# Tuning a minibinder against a Flavobacteriaceae beta-barrel

The target is an outer membrane protein beta-barrel domain-containing protein from Flavobacteriaceae.

Target sequence: MQFGVKGGINFTSLTSNVLYNKEYKTGFYVGALVEIPFGNKFSLQPEILYSTQGIEGEVLMLYVPYPGAPAPLPVLGEYKLDYIQVPVLAKIYFIENFSLEIGPSFNFSVNDKMIYNSWRSTGTGKSFELSGIVGLSYKIKHRLFANARYFHGLTNALKDDYMEPKNYGFSIGIGYLFK

Starting minibinder: GPPPYPFFLKPNDEGIINVAKMILKLAEKENDPYVIRAAIDGVRYLLEEYEEELKEETKEELNKILKEIEELLQ

Predicted starting complex, target first:
């Protein structure tokens, strides 16, 4: 059983049945892991990560009419979606020191902010998201490893369900094993 | 003030058509004269702002969507 820490860079966006923004937001993750071996080639690896995600882009804002209501105007905006992620991964070592990682991740929102010019708002993100992870890991030395992942939400990330918005992205990073 | 309806915008013909379709879906779902009016204003904005950039086929599709939204007021 090995305990470790890892950190790296995220490149994230949102999918939607109606969104076509392809710009990625750059973020980071940091956290801890435990690798629990089952025989020679298989491990279970629970993790706890702090991960910054979201999207950047132009946003058209529509307001229901009231006295003094703004006209529809696009603004440049950022939507920050930060999580405590709990991946539970199966690791399969198909070559010595080189493994496939796959499994669910249970993600709990800890920050959701929309930033438009000087305007800021919270509360549009869902508290919980389920996602899937697939990735590769390579042990450079017995205690040092590199990792690359693709992740994709299986549940909506925003309360605005009609858009069916799901997080997805890529991450790269390095980690250290204490044993 | 009242909650806004945000739409991430991709500035090309396909992206603008898809935003307009989202706006129509919002208007149909809410079925509220004030939301429908906001939806009309939104699609008109897309037509006017992108007039010189859009293909004629796209403008025709946007006008069709606009007419569909306007019919919700009847």
């Amino acid at each position: 059983m090995q305990f470790g820490v890892k950190g790296g860079i995220n490149f994230t966006s949102l999918t939607s049945n109606v969104l076509y923004n392809k710009e990625y937001k750059t973020g980071f993750y940091v956290g801890a892991l435990v690798e629990i071996p089952f025989g020679n080639k298989f491990s279970l690896q629970p993790e706890i990560l702090y991960s910054t995600q979201g999207i950047e882009g132009e946003v058209l804002m529509l307001y229901v009419p009231y006295p003094g209501a703004p006209a529809p105007l696009p603004v440049l905006g950022e939507y920050k979606l930060d999580y405590i992620q709990v991946p539970v991964l199966a690791k399969i070592y198909f070559i010595e020191n080189f493994s496939l990682e796959i499994g669910p991740s249970f993600n709990f929102s800890v920050n959701d902010k929309m930033i438009y010019n000087s305007w800021r708002s919270t509360g549009t993100g869902k508290s919980f998201e389920l996602s899937g992870i697939v990735g590769l890991s390579y042990k450079i030395k017995h205690r040092l490893f590199a990792n690359a992942r693709y992740f994709h939400g299986l549940t909506n990330a925003l309360k605005d369900d009609y858009m069916e918005p799901k997080n997805y992205g890529f991450s790269i990073g390095i980690g250290y094993l204490f044993k | 003030g009242p909650p806004p309806y945000p739409f991430f915008l991709k500035p090309n013909d396909e992206g603008i058509i898809n935003v307009a379709k989202m706006i129509l879906k919002l208007a149909e779902k809410e079925n509220d004269p004030y939301v429908i009016r906001a939806a009309i204003d939104g699609v008109r904005y897309l037509l006017e702002e992108y007039e010189e950039e859009l293909k004629e086929e796209t403008k025709e599709e946007l006008n069709k969507i606009l007419k569909e939204i306007e019919e919700l007021l009847q």

Every structure and outcome here is a computer prediction, with no laboratory measurement behind it.

## 1. Y50L

What happens when Tyr50, in the binder's second helix, becomes leucine?

Result: Predicted binding is weaker, and the starting design remains the baseline. Tyr50 only grazes the target's Glu58, yet with leucine the model cannot place the binder confidently. So faint a contact does not explain the loss.

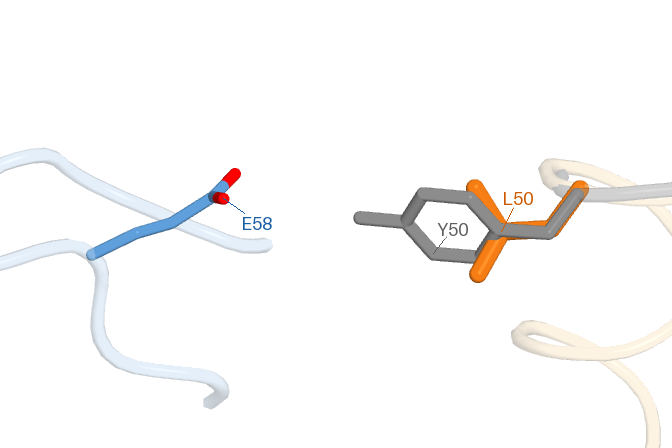
Y50L near the target's Glu58, with the old side chain in gray, the new one in orange and target residues in blue. These views use one predicted model apiece and draw its polar contacts as dashes; only those that persist from model to model count as bonds in the text.

## 2. P11K

How does lysine compare with proline at binder loop position 11?

Result: Predicted affinity increases, and P11K joins the baseline. Pro11 has no consistent contact with the target, whereas Lys11 forms a salt bridge with the target's Glu58. Pairing a long, positive side chain with that carboxylate is the likely benefit. Elsewhere, binder Lys29 comes to rest against target Tyr162.

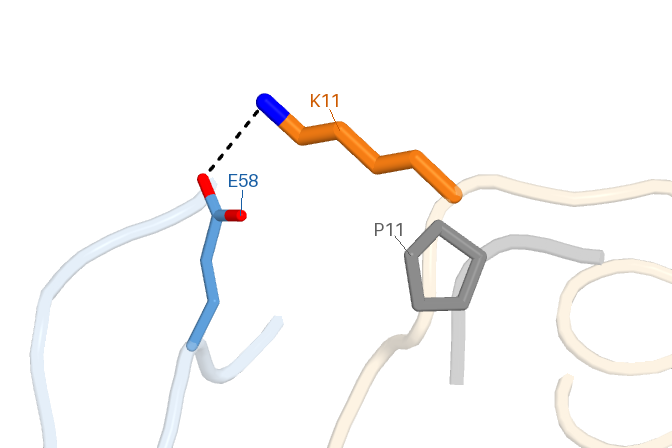
P11K beside the target's Glu58.

## 3. K10Y/R37M

What if the binder's loop residue Lys10 becomes tyrosine and Arg37, in the second helix, becomes methionine?

Result: The modelled interaction gets stronger, so both mutations are kept. Tyr10 lies against target Asn21, as the lysine did. Met37 packs against target Pro65, which the arginine only brushed, and a flexible nonpolar side chain plausibly suits that ring better.

Binder Phe8, Leu9 and Glu14 also gain packing with target Glu78, Glu58 and Leu19, respectively. Binder Asn18 loses target Tyr20, and binder Met22 loses target Val18. Since the mutations arrive together, neither can claim the gain alone.

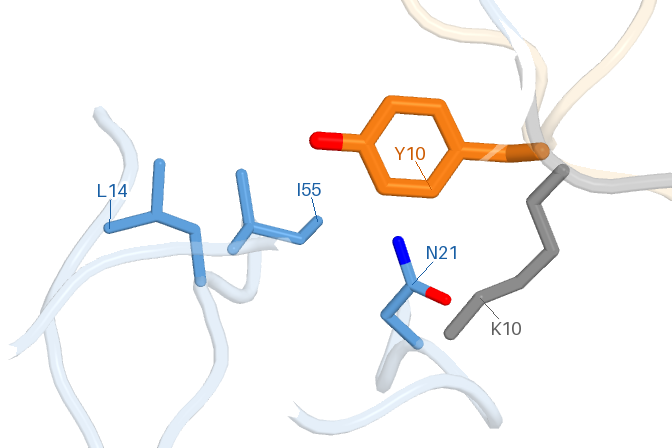
K10Y with the target's Leu14, Asn21 and Ile55.

## 4. F8H

What does histidine do in place of Phe8 on the binder's strand?

Result: Computed binding drops sharply, and Phe8 stays. Its ring covers a patch formed by target Ile55, Gly57, Val59, Gly77, Glu78 and Tyr79, while the histidine variant has no reliable pose. Glycines leave room on a sheet's surface for a large hydrophobic ring, and the smaller, more polar histidine probably fills that space poorly.

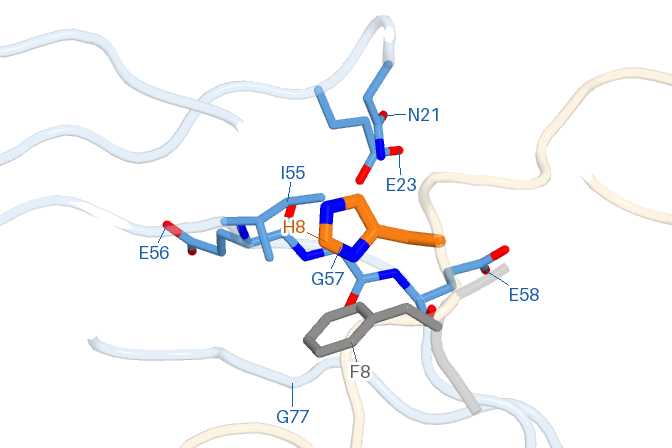
F8H with target residues including Ile55, Gly57 and Gly77.

## 5. Y5A

What follows from trimming Tyr5, on the same binder strand, to alanine?

Result: The binder is far less likely to bind, by the model, and the mutation is dropped. Tyr5 makes a backbone hydrogen bond with target Leu62 and packs against target Val64. With alanine, no dependable complex emerges. Alanine can make the same backbone bond, which suggests that the tyrosine side chain helps hold the strand in place.

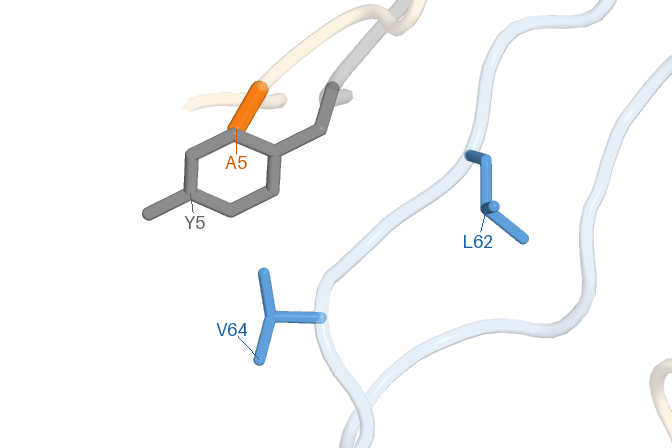
Y5A next to the target's Leu62 and Val64.

## 6. N12I

How does the binder respond to isoleucine at loop residue Asn12?

Result: Predicted affinity decreases steeply, so Asn12 is retained. It has no lasting target contact, yet the variant's placement becomes uncertain. Contacts offer no explanation here. Asparagine often stabilizes turns and helix starts, so the branched isoleucine may disturb the binder's own shape.

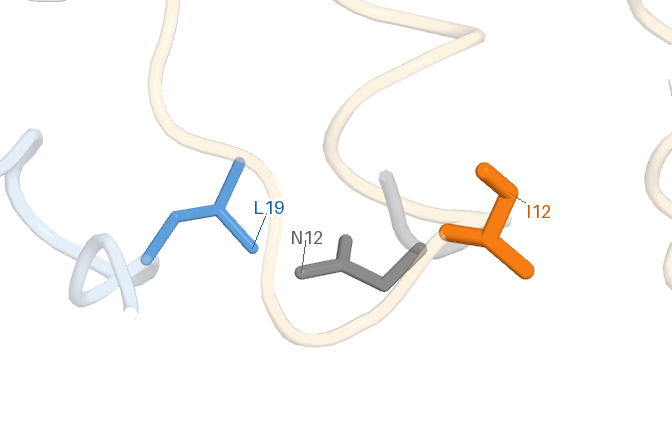
N12I near the target's Leu19.

## 7. Y5F/A38K

What about phenylalanine at the binder's Tyr5, together with lysine at Ala38 in its second helix?

Result: The modelled interaction gets much weaker, and neither mutation is kept. In the baseline, Tyr5 pairs with target Leu62 and leans on Val64, while Ala38 lightly touches the target stretch from Leu62 to Pro65. The variant gives no trustworthy pose. A long, charged lysine could crowd that largely nonpolar stretch, but the loss of tyrosine's hydroxyl may also matter.

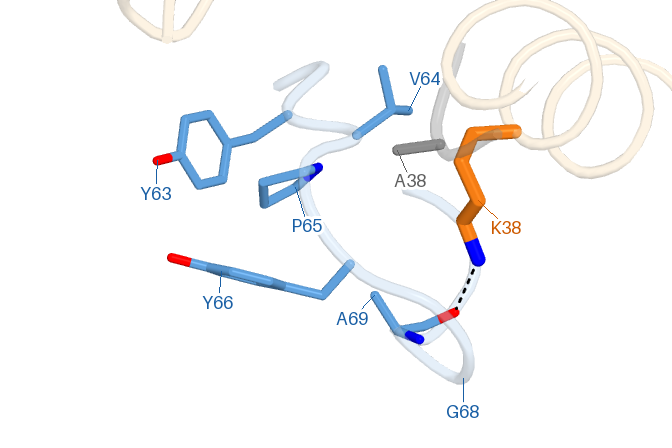
A38K beside the target loop containing Tyr63, Val64, Pro65 and Tyr66.

## 8. L9S

What changes if Leu9, just past the binder's strand, becomes serine?

Result: Predicted binding is much weaker, and the baseline keeps leucine. Leu9 forms a backbone hydrogen bond with target Glu58 and packs against both Glu58 and Leu60. The model finds no convincing pose with serine, which is probably too small and polar to supply the same hydrophobic cover.

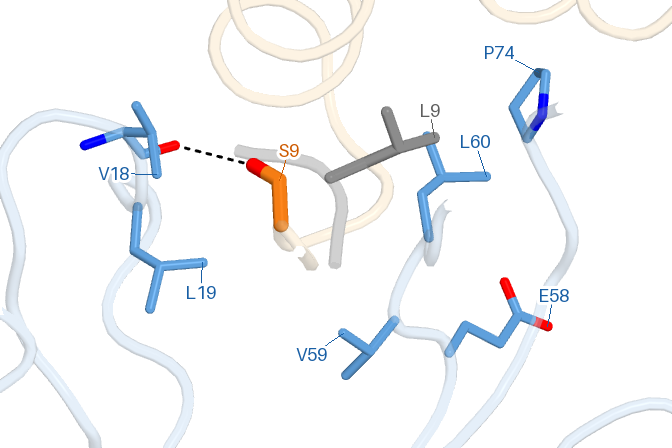
L9S with target residues including Glu58, Val59 and Leu60.

## 9. N18R/Y45D

How does the design fare with arginine at Asn18 in its first helix and aspartate at Tyr45 in its second?

Result: Computed binding goes down a long way, and both mutations are discarded. Asn18 rests on target Leu19, and Tyr45 on target Leu60 and Pro72. The variant cannot be docked with confidence. Each mutation brings a charge to a nonpolar contact, and aspartate also removes an aromatic ring, so either could be responsible.

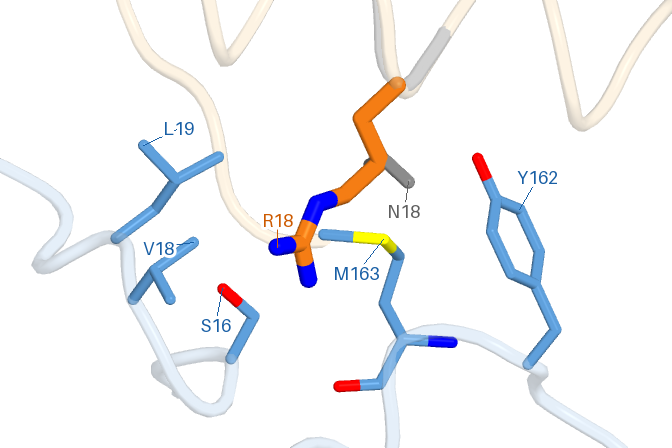
N18R with target residues including Ser16, Leu19 and Met163.

## 10. M22Q

What is the effect of glutamine at Met22 in the binder's first helix?

Result: The design is more likely to bind, by the model, and becomes the baseline. Met22 only skims target Tyr162. Gln22 hydrogen bonds to target Ser16 and packs against Met163. Glutamine has a similar reach to methionine but ends in an amide, which seems to suit this partly polar spot.

Binder Tyr10 also gains a hydrogen bond to the backbone of target Leu14, plus packing with Tyr20 and Ile55, so some benefit may be indirect.

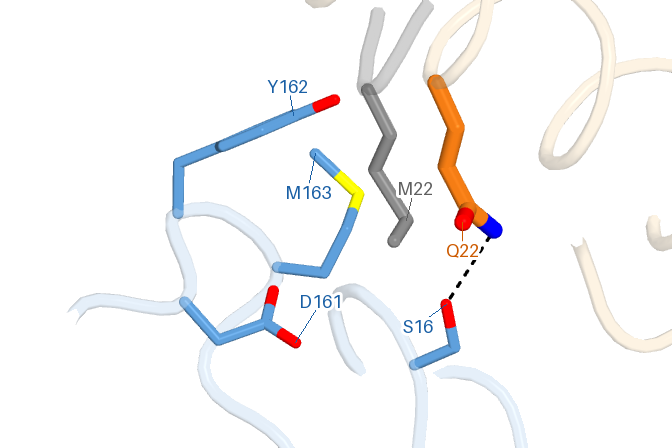
M22Q with the target's Ser16, Asp161, Tyr162 and Met163.

## 11. D41E

What happens when Asp41, in the binder's second helix, is lengthened to glutamate?

Result: Predicted affinity is essentially unchanged, and the baseline keeps Asp41. Both side chains pack against target Pro72. The charge is the same, and the extra methylene apparently finds nothing new to engage.

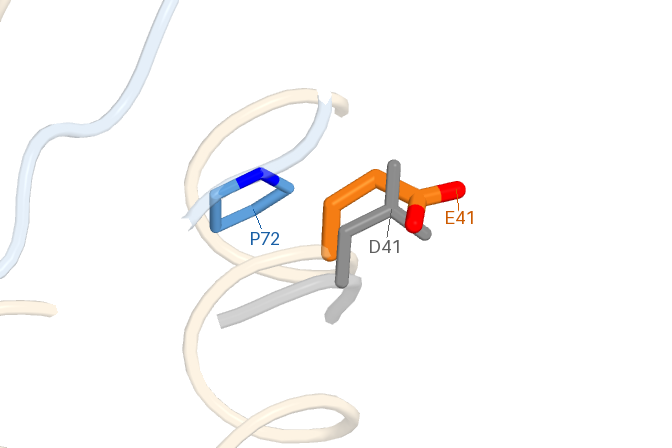
D41E beside the target's Pro72.

## 12. I23V/L26E

What if, in the binder's first helix, Ile23 becomes valine and Leu26 becomes glutamate?

Result: The modelled interaction gets weaker, so the pair is set aside. Val23 still meets target Leu62, as isoleucine does, but Glu26 gives up leucine's glancing contact with target Tyr162.

Binder Asn18 and Lys21 pick up target Met163 and Tyr162, respectively. Meanwhile, binder Phe8 loses target Glu56 and Gly77, and binder Leu9 loses target Leu60. Looser packing around the binder's strand may explain the decline, though it cannot be assigned to one mutation.

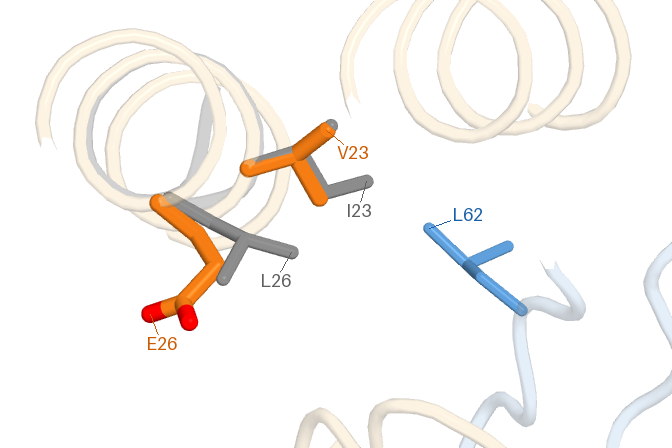
I23V/L26E, with the target's Leu62 drawn.

## 13. G15E

How does glutamate compare with Gly15, early in the binder's first helix?

Result: Predicted binding is far weaker, and glycine stays. Gly15 makes only light contact with target Leu19, and with glutamate the model no longer settles on a pose. Glycine may allow a close approach to this target loop that a larger, charged residue prevents.

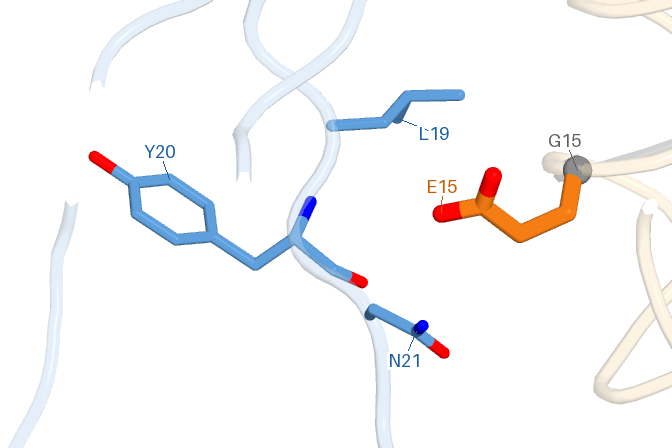
G15E near the target's Leu19, Tyr20 and Asn21.

## 14. K25H

What does histidine do at Lys25 in the binder's first helix?

Result: Computed binding goes up, and K25H is carried forward. Both residues pack against target Tyr162, and histidine's flat ring may be a better partner for tyrosine than a flexible lysine chain. Farther away, binder Pro4 gains contact with target Tyr116.

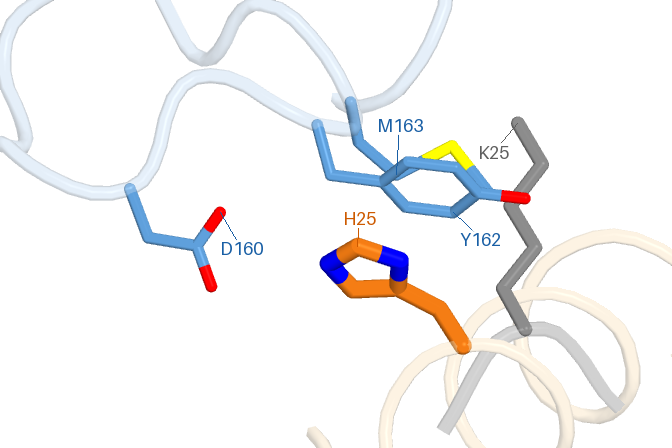
K25H with the target's Asp160, Tyr162 and Met163.

## 15. I23L

What happens when the binder's Ile23 is exchanged for its isomer, leucine?

Result: Predicted affinity decreases, and isoleucine is retained. Ile23 packs against target Leu62, which Leu23 hardly reaches. In the binder's second helix, Tyr34, Tyr45 and Leu46 also lose their respective contacts with target Pro65, Pro74 and Leu60. The different branching may shift how the helices sit on the target.

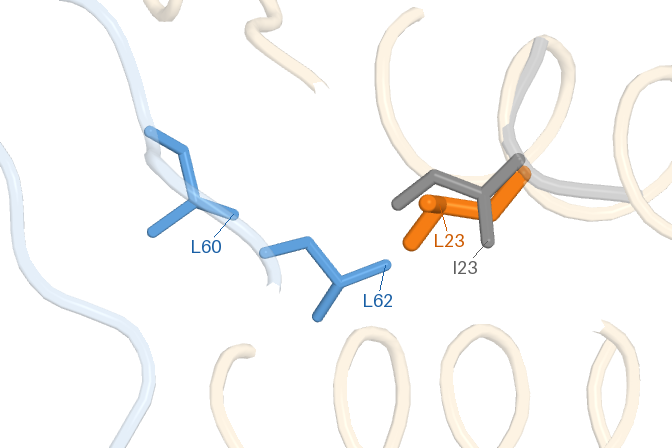
I23L beside the target's Leu60 and Leu62.

## The best design and what the target wants

The best design comes from trial 14 and carries K10Y/P11K/M22Q/K25H/R37M. Its predicted binding is much stronger than that of the starting design, and its interface is modelled with confidence.

Final minibinder: GPPPYPFFLYKNDEGIINVAKQILHLAEKENDPYVIMAAIDGVRYLLEEYEEELKEETKEELNKILKEIEELLQ

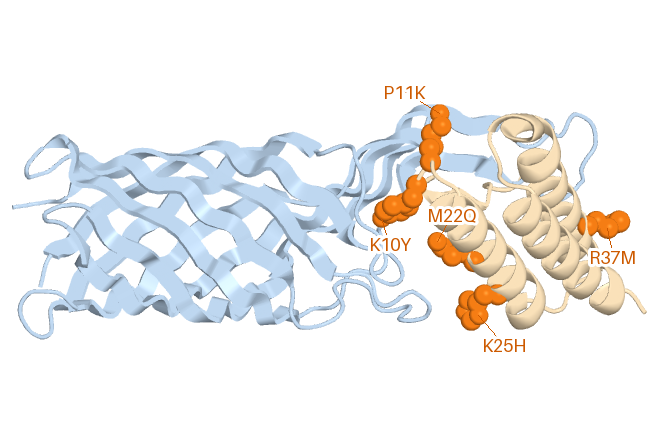
The final complex, with the target in pale blue, the binder in pale orange and side chains that differ from the start as orange spheres.

The predictions favor a binder that pairs with a target strand, with the backbones of its Tyr5, Phe7 and Leu9 bonding to target Leu62, Leu60 and Glu58. Those bonds appear to need support from large side chains: tyrosine at 5, a hydrophobic ring at 8 over the target's glycine-containing patch, and leucine at 9. The binder's helices add nonpolar cover, with Ile23 on target Leu62, Tyr34 and Met37 on Pro65, and Tyr45 and Leu46 on Leu60.

Around that core, the model prefers a positive charge at binder position 11 for target Glu58, an amide at 22 for Ser16, and histidine at 25 against Tyr162. Binder Tyr10 reaches the backbone of target Leu14, although it and Met37 are supported only as a pair. Position 41 accepts either acidic residue.

The changes to avoid, by these predictions, are smaller or more polar residues at binder positions 5, 8 and 9, leucine at 23, and glutamate at 15. Charges at 18, 38 and 45 are suspect, but each is seen only alongside another mutation. Binder Asn12 and Tyr50 are also worth preserving, even though they make little or no contact with the target.